A patch of alanines around a leucine, bordered by aspartates and lysines, offers a binder little nonpolar side chain to grip and several charges to accommodate. That was the problem posed by this site on a DUF6794 domain-containing protein from Methylococcaceae. All structures and outcomes described here were predicted by a structural model and, though plausible, have not been checked by experiment.

The target sequence, possibly a single domain of the protein, was: MKTQGLAPQLAGLQPPTTVSAAVEQLCLILSDADKLALAAKSEDQLVDYHLSLGLAIRNAWLYTPENQLLQDCGVRHPDDASAVIIHALWKNL

The starting design was a helical minibinder of 89 residues: MERRKRRIARRYLRKFVDELMAFFQEYSEGLNERERRRLIDLVLDAVVRFRRYAERLLEQGLDEEELEERISEFMKELIDELKRRIENQ

On the binder's first helix, Arg10 formed a salt bridge with target Asp44 and lay against Gln45, Leu13 met Ala40, and Met21 covered Ala33 and Leu36. On its second helix, Arg36 paired with target Asp32, while Ile40, Val43, Leu44 and Val47 lined the target helix from Asp32 to Ala40. Binder Arg51 hydrogen-bonded to the backbone of target Ala39 and rested on Trp90. Each mutant was compared with the parent sequence, meaning the best design at that point.

The first mutant changed binder Ile40 to Leu and Tyr53 to Phe. Ile40 had touched target Asp32 and Leu36, whereas Tyr53 had no lasting contact. The pair strongly outperformed the starting design in silico and became the parent sequence. Leu40 kept only Asp32 and Phe53 stayed off the target, but binder Val17 now reached target Leu36, Met21 reached Asp32, and Arg51 reached Lys41. The helices may have settled more snugly, though neither mutation could be credited alone.

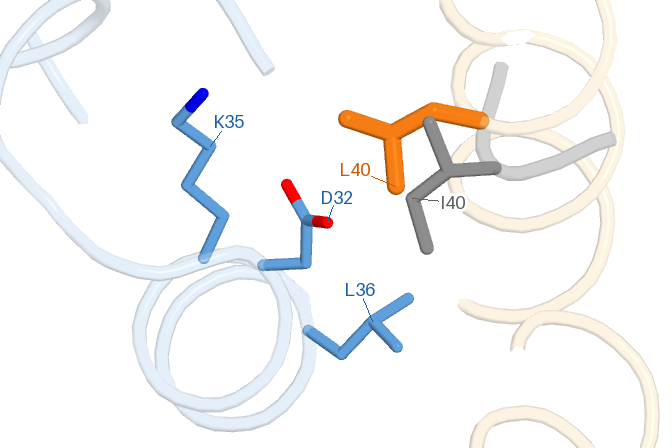
Ile40 to Leu near target Asp32, Lys35 and Leu36, with the old side chain gray, the new one orange and target residues blue. Only one of the repeated predictions is pictured each time, with dashes for its possible hydrogen bonds; the discussion ignores those that don't recur across predictions.

Binder Val43, which sat against target Leu36, was next changed to Tyr. This was predicted to destabilize the complex severely. The tyrosine only grazed Leu36, and the contacts of binder Met21 with target Asp32 and of Arg51 packing against Lys41 disappeared. The ring was probably too large for the space between the helices.

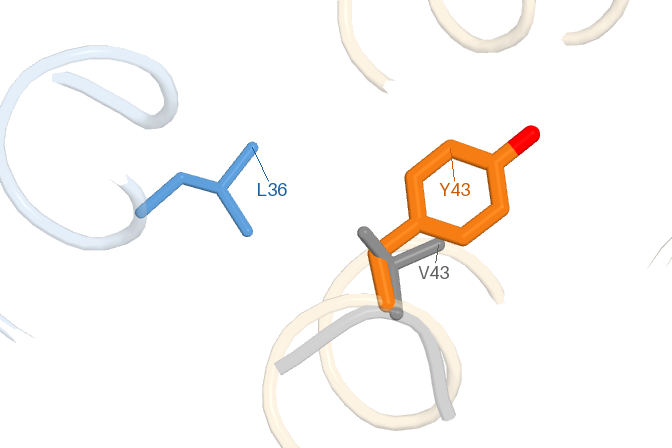
Val43 to Tyr beside target Leu36.

Another mutant combined Arg6 to Glu with Glu55 to Ala. On the binder's first helix, Arg6 had no regular partner, and on the second, Glu55 merely brushed target Ser42. It underperformed badly in silico, and its position on the target could not be reliably modelled. Such sparse contacts did not explain the result.

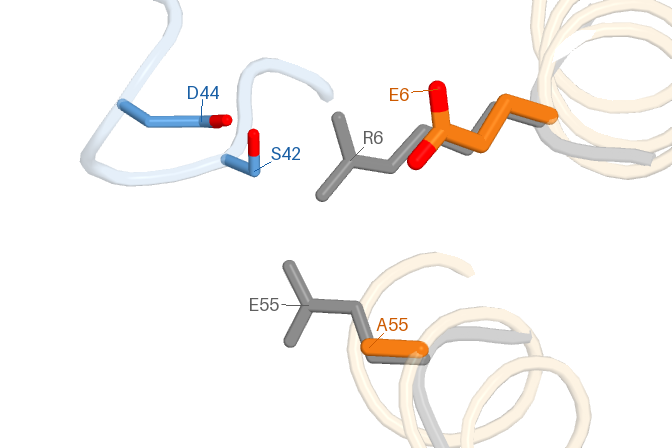
Arg6 to Glu and Glu55 to Ala, overlaid on the parent's pose, with target Ser42 and Asp44.

Phe24 to Arg was tried alongside Glu55 to Asp. Phe24, on the binder's first helix, had leaned on target Asp32, while Glu55 lay at the edge of Ser42. The mutant underperformed the parent sequence in silico. Arg24 made a salt bridge with Asp32, but binder Arg36 lost its own, Met21 left Asp32, and Val17 left target Leu36. Asp55 still skimmed Ser42. The new arginine may have competed for an acid that was already paired, although its effect was not isolated.

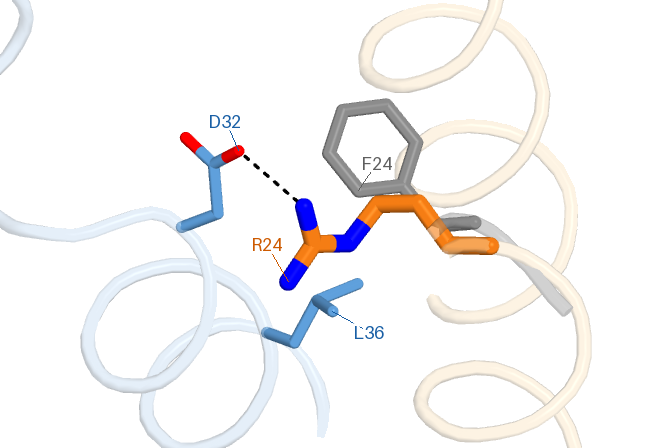
Phe24 to Arg with target Asp32 and Leu36.

The next mutations were Phe24 to Leu, beside target Asp32, and Leu44 to Arg, where the binder's leucine had nestled against target Lys35 and Leu36. Together they were predicted to be strongly destabilizing, and no dependable binding arrangement emerged. One possible cause was the replacement of nonpolar packing by a positive charge close to Lys35.

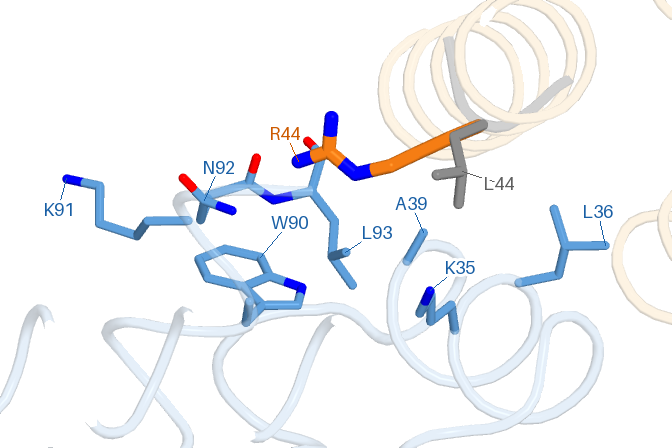
Leu44 to Arg, overlaid on the parent's pose, with target residues including Lys35, Leu36, Ala39 and Leu93.

Phe24 to Leu was also paired with Arg51 to Met. While Phe24 had touched target Asp32, binder Arg51 had hydrogen-bonded to the backbone of target Ala39 and Lys41 and lain along Ala40, Lys41 and Trp90. This mutant underperformed by a wide margin in silico, with its placement left uncertain. Methionine could mimic arginine's aliphatic stem but not its hydrogen bond donors, which may have mattered here.

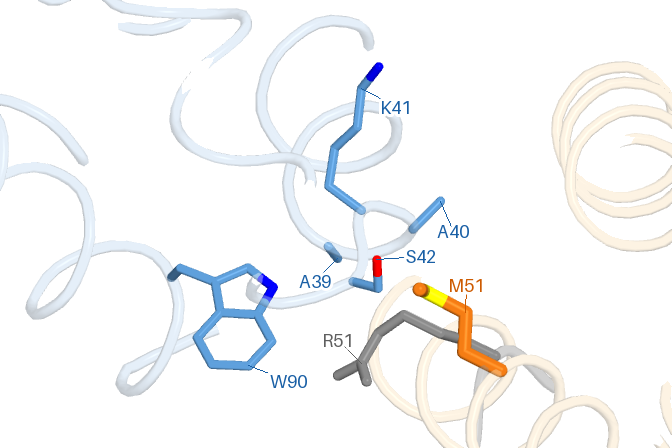
Arg51 to Met, overlaid on the parent's pose, with target Ala39, Ala40, Lys41, Ser42 and Trp90.

On the binder's second helix, Leu44 to Ala came with Val48 to Ile. Leu44 had covered target Lys35 and Leu36, and Val48 had only just reached Ala39 and Leu93. A large destabilization was predicted, and the model settled on no convincing complex. Alanine presumably gave up packing that a slightly larger neighbor could not replace.

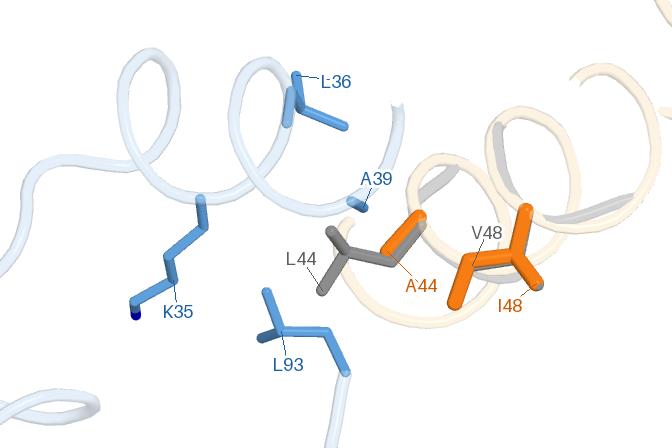
Leu44 to Ala and Val48 to Ile, overlaid on the parent's pose, with target Lys35, Leu36, Ala39 and Leu93.

Met21 to Ile and Glu55 to Ser followed. Binder Met21 had spanned target Asp32, Ala33 and Leu36, whereas Glu55 had glancing contact with Ser42. In silico, the mutant greatly underperformed the parent sequence. With no trustworthy model of the complex, the contacts offered no explanation, and either mutation could have been responsible.

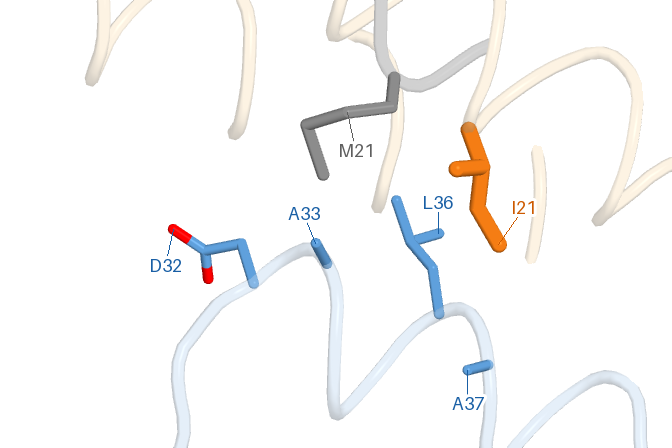
Met21 to Ile with target Asp32, Ala33, Leu36 and Ala37.

Met21 to Lys was then combined with Leu40 to His. Both original binder residues had touched target Asp32, and Met21 also Ala33 and Leu36. The combination was predicted to destabilize the complex sharply. His40 lay against Asp32 and hydrogen-bonded to its backbone, and binder Arg37 gained a salt bridge to it. However, Lys21 made no sustained contact, binder Val17 lost Leu36, and Phe24 and Arg36 lost Asp32. The new polar interactions apparently could not make up for those surrendered.

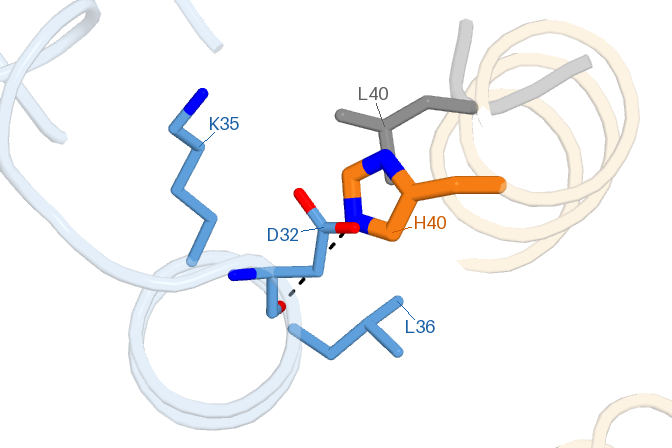
Leu40 to His with target Asp32, Lys35 and Leu36.

Binder Arg36, the salt bridge partner of target Asp32, was changed to Met on its own. The mutant underperformed heavily in silico and could not be placed with confidence. Since methionine is also long and flexible, the missing positive charge was the likely cause in this background.

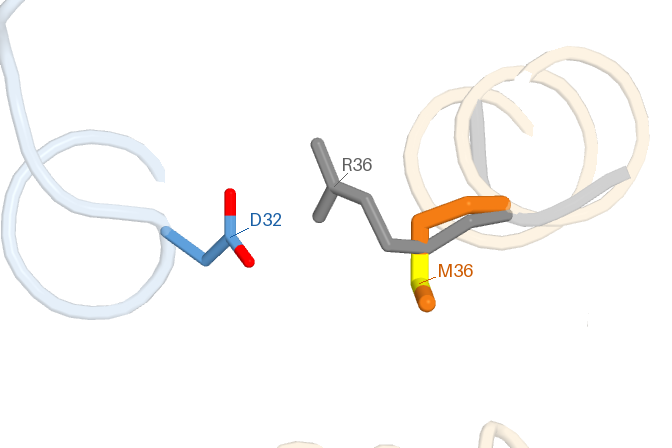
Arg36 to Met, overlaid on the parent's pose, with target Asp32.

Arg51 to Asp altered the binder residue that had bonded to the backbone of target Ala39 and Lys41 and rested on Trp90. The predicted destabilization was large, and the binding geometry became uncertain. Short and negatively charged, aspartate could not donate hydrogen bonds to backbone carbonyls, a lack it shared with methionine and a plausible reason for both results.

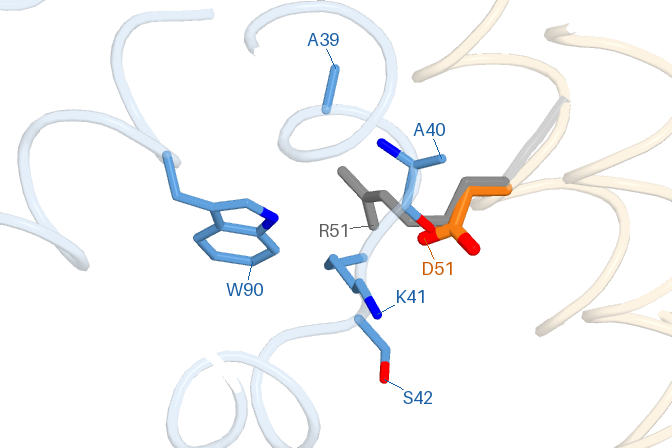
Arg51 to Asp, overlaid on the parent's pose, with target Ala39, Ala40, Lys41, Ser42 and Trp90.

Phe24 to Leu was next made alone, replacing the binder ring that had leaned on target Asp32. It far outperformed the parent sequence in silico and was carried forward. Leu24 still touched Asp32, so the contacts did not explain the gain, though a smaller side chain may have fitted more easily. The result also pointed to Leu44 to Arg and Arg51 to Met as the damaging members of the earlier pairs.

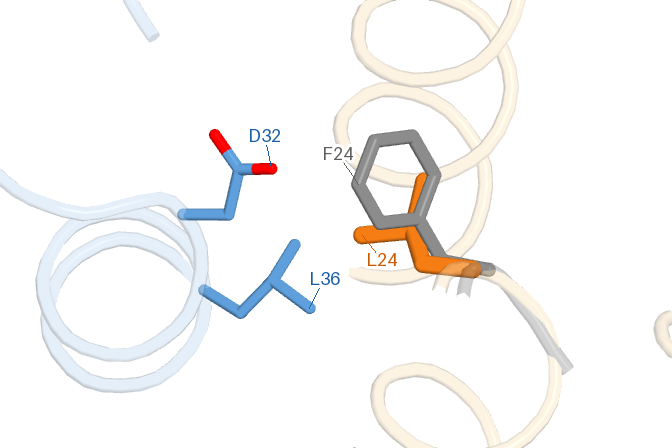
Phe24 to Leu with target Asp32 and Leu36.

In this new parent sequence, binder Leu44, lying against target Lys35 and Leu36, was changed to Val. The mutation was predicted to destabilize the complex. Val44 retained Leu36 and picked up target Leu93 but lost Lys35. Taken with the alanine and arginine mutants, this suggested that the position needed both leucine's reach and its nonpolar character.

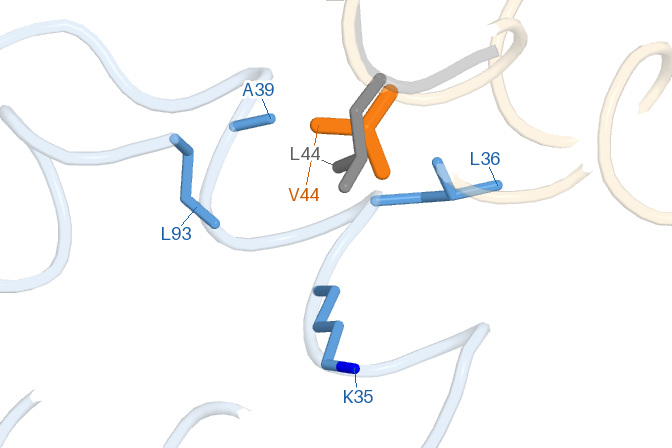
Leu44 to Val with target Lys35, Leu36, Ala39 and Leu93.

Leu40 to Tyr replaced a binder residue whose only steady partner had been target Asp32. It underperformed markedly in silico. Tyr40 touched both Asp32 and Leu36, binder Arg37 paired with Asp32, and Val47 and Val48 reached target Leu36 and Leu93, respectively. On the first helix, however, Val17 lost Leu36, and Met21 lost Ala33 and Leu36. The ring seemed to engage the second helix at the expense of the first, much as in the histidine mutant.

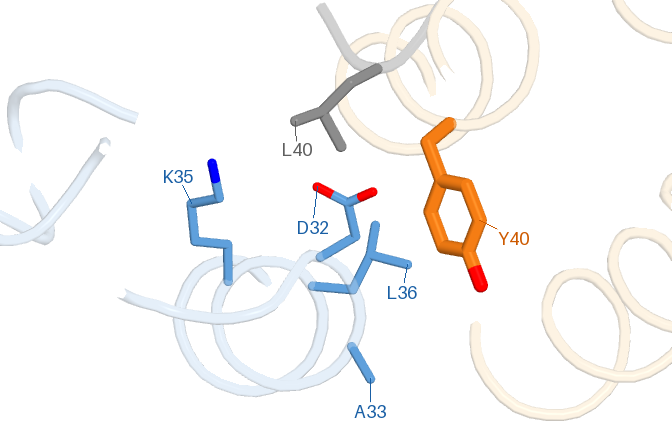
Leu40 to Tyr with target Asp32, Ala33, Lys35 and Leu36.

Met21 to Val was joined with Val43 to Ala. Both binder residues had pressed on target Leu36, with Met21 also covering Asp32 and Ala33. The pair was predicted to stabilize the complex and entered the parent sequence. Val21 kept only Ala33 and Ala43 scarcely met Leu36, while binder Val17 gained target Ala37. Smaller side chains may have allowed a closer fit, but the two contributions were not separated.

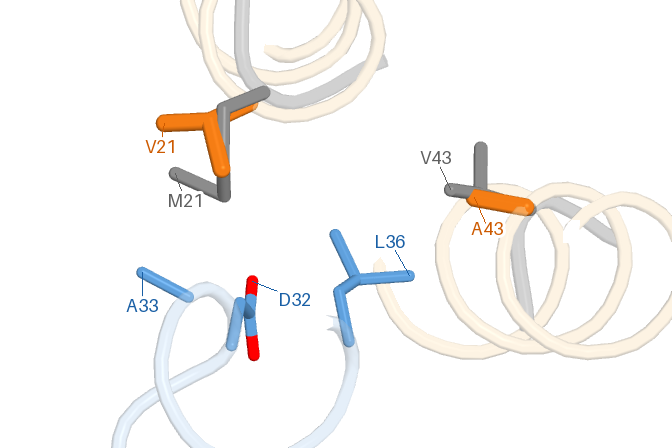
Met21 to Val and Val43 to Ala with target Asp32, Ala33 and Leu36.

Arg6 to Lys and Ser28 to Gly changed first-helix binder residues that had no persistent target contact. The mutant performed about the same as the parent sequence in silico and was not retained. Lys6 just brushed target Asp44 and Gly28 remained clear of the target, so the interface probably changed little.

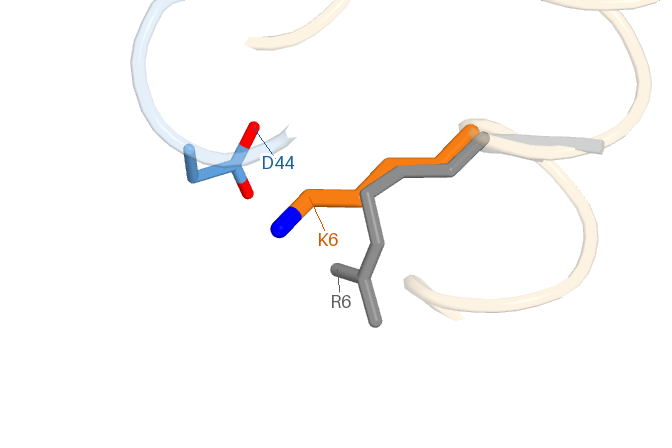
Arg6 to Lys with target Asp44.

Lys15 to Ala, on the binder's first helix, was tested with Met75 to Phe, on its third. Neither original residue had consistently touched the target. Predicted stability of the complex was essentially unchanged, and the parent sequence was kept. Both replacements also stayed out of the interface, which likely accounted for their neutrality.

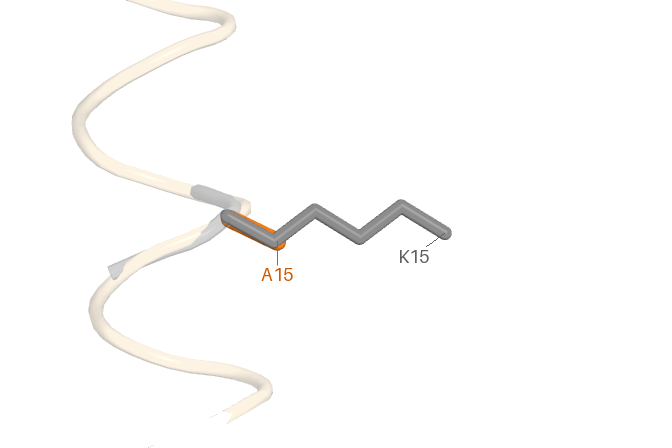
Lys15 to Ala, with no target residue near enough to be drawn.

The best design overall carried Met21 to Val, Phe24 to Leu, Ile40 to Leu, Val43 to Ala and Tyr53 to Phe. It outperformed the starting design by a large margin in silico, and its interface was modelled with confidence.

Its sequence was: MERRKRRIARRYLRKFVDELVAFLQEYSEGLNERERRRLLDLALDAVVRFRRFAERLLEQGLDEEELEERISEFMKELIDELKRRIENQ

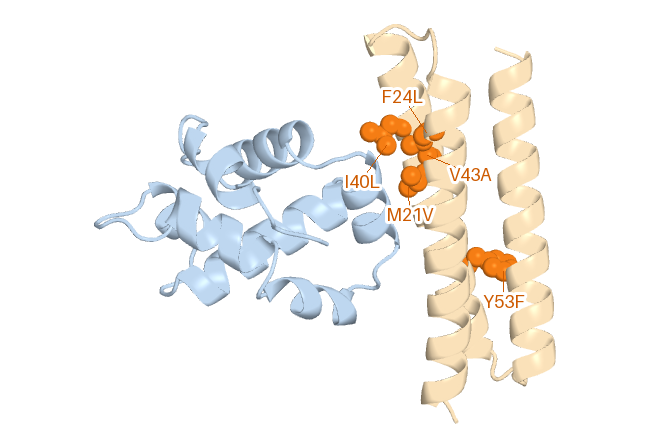
The whole final complex, with the target pale blue, the binder pale orange and side chains that differ from the start as orange spheres.

For this target, the predictions favored a compact aliphatic surface with arginines at its edges. Binder Leu13 and Val47 covered target Ala40, with Val47 also on Ala39, while Val17 met Leu36 and Ala37, and Val21 met Ala33. Leucine was preferred at binder position 44, against target Lys35, Leu36 and Leu93, and at positions 24 and 40, near Asp32. A small residue at 43 did well together with valine at 21.

At the edges, the models favored binder Arg51, which bonded to the backbone of target Ala39 and Lys41 and rested on Trp90. Binder Arg10 remained paired with target Asp44, though it was never varied. Arginine was also preferred to methionine at 36, although its salt bridge with Asp32 was not among the final design's steady contacts. The predictions argued against tyrosine at 40 or 43, shorter or charged residues at 44, polar residues at 21 and 40 together, and the loss of Arg51. They also disfavored new salt bridges to Asp32 that came at the cost of the first helix's packing against target Leu36.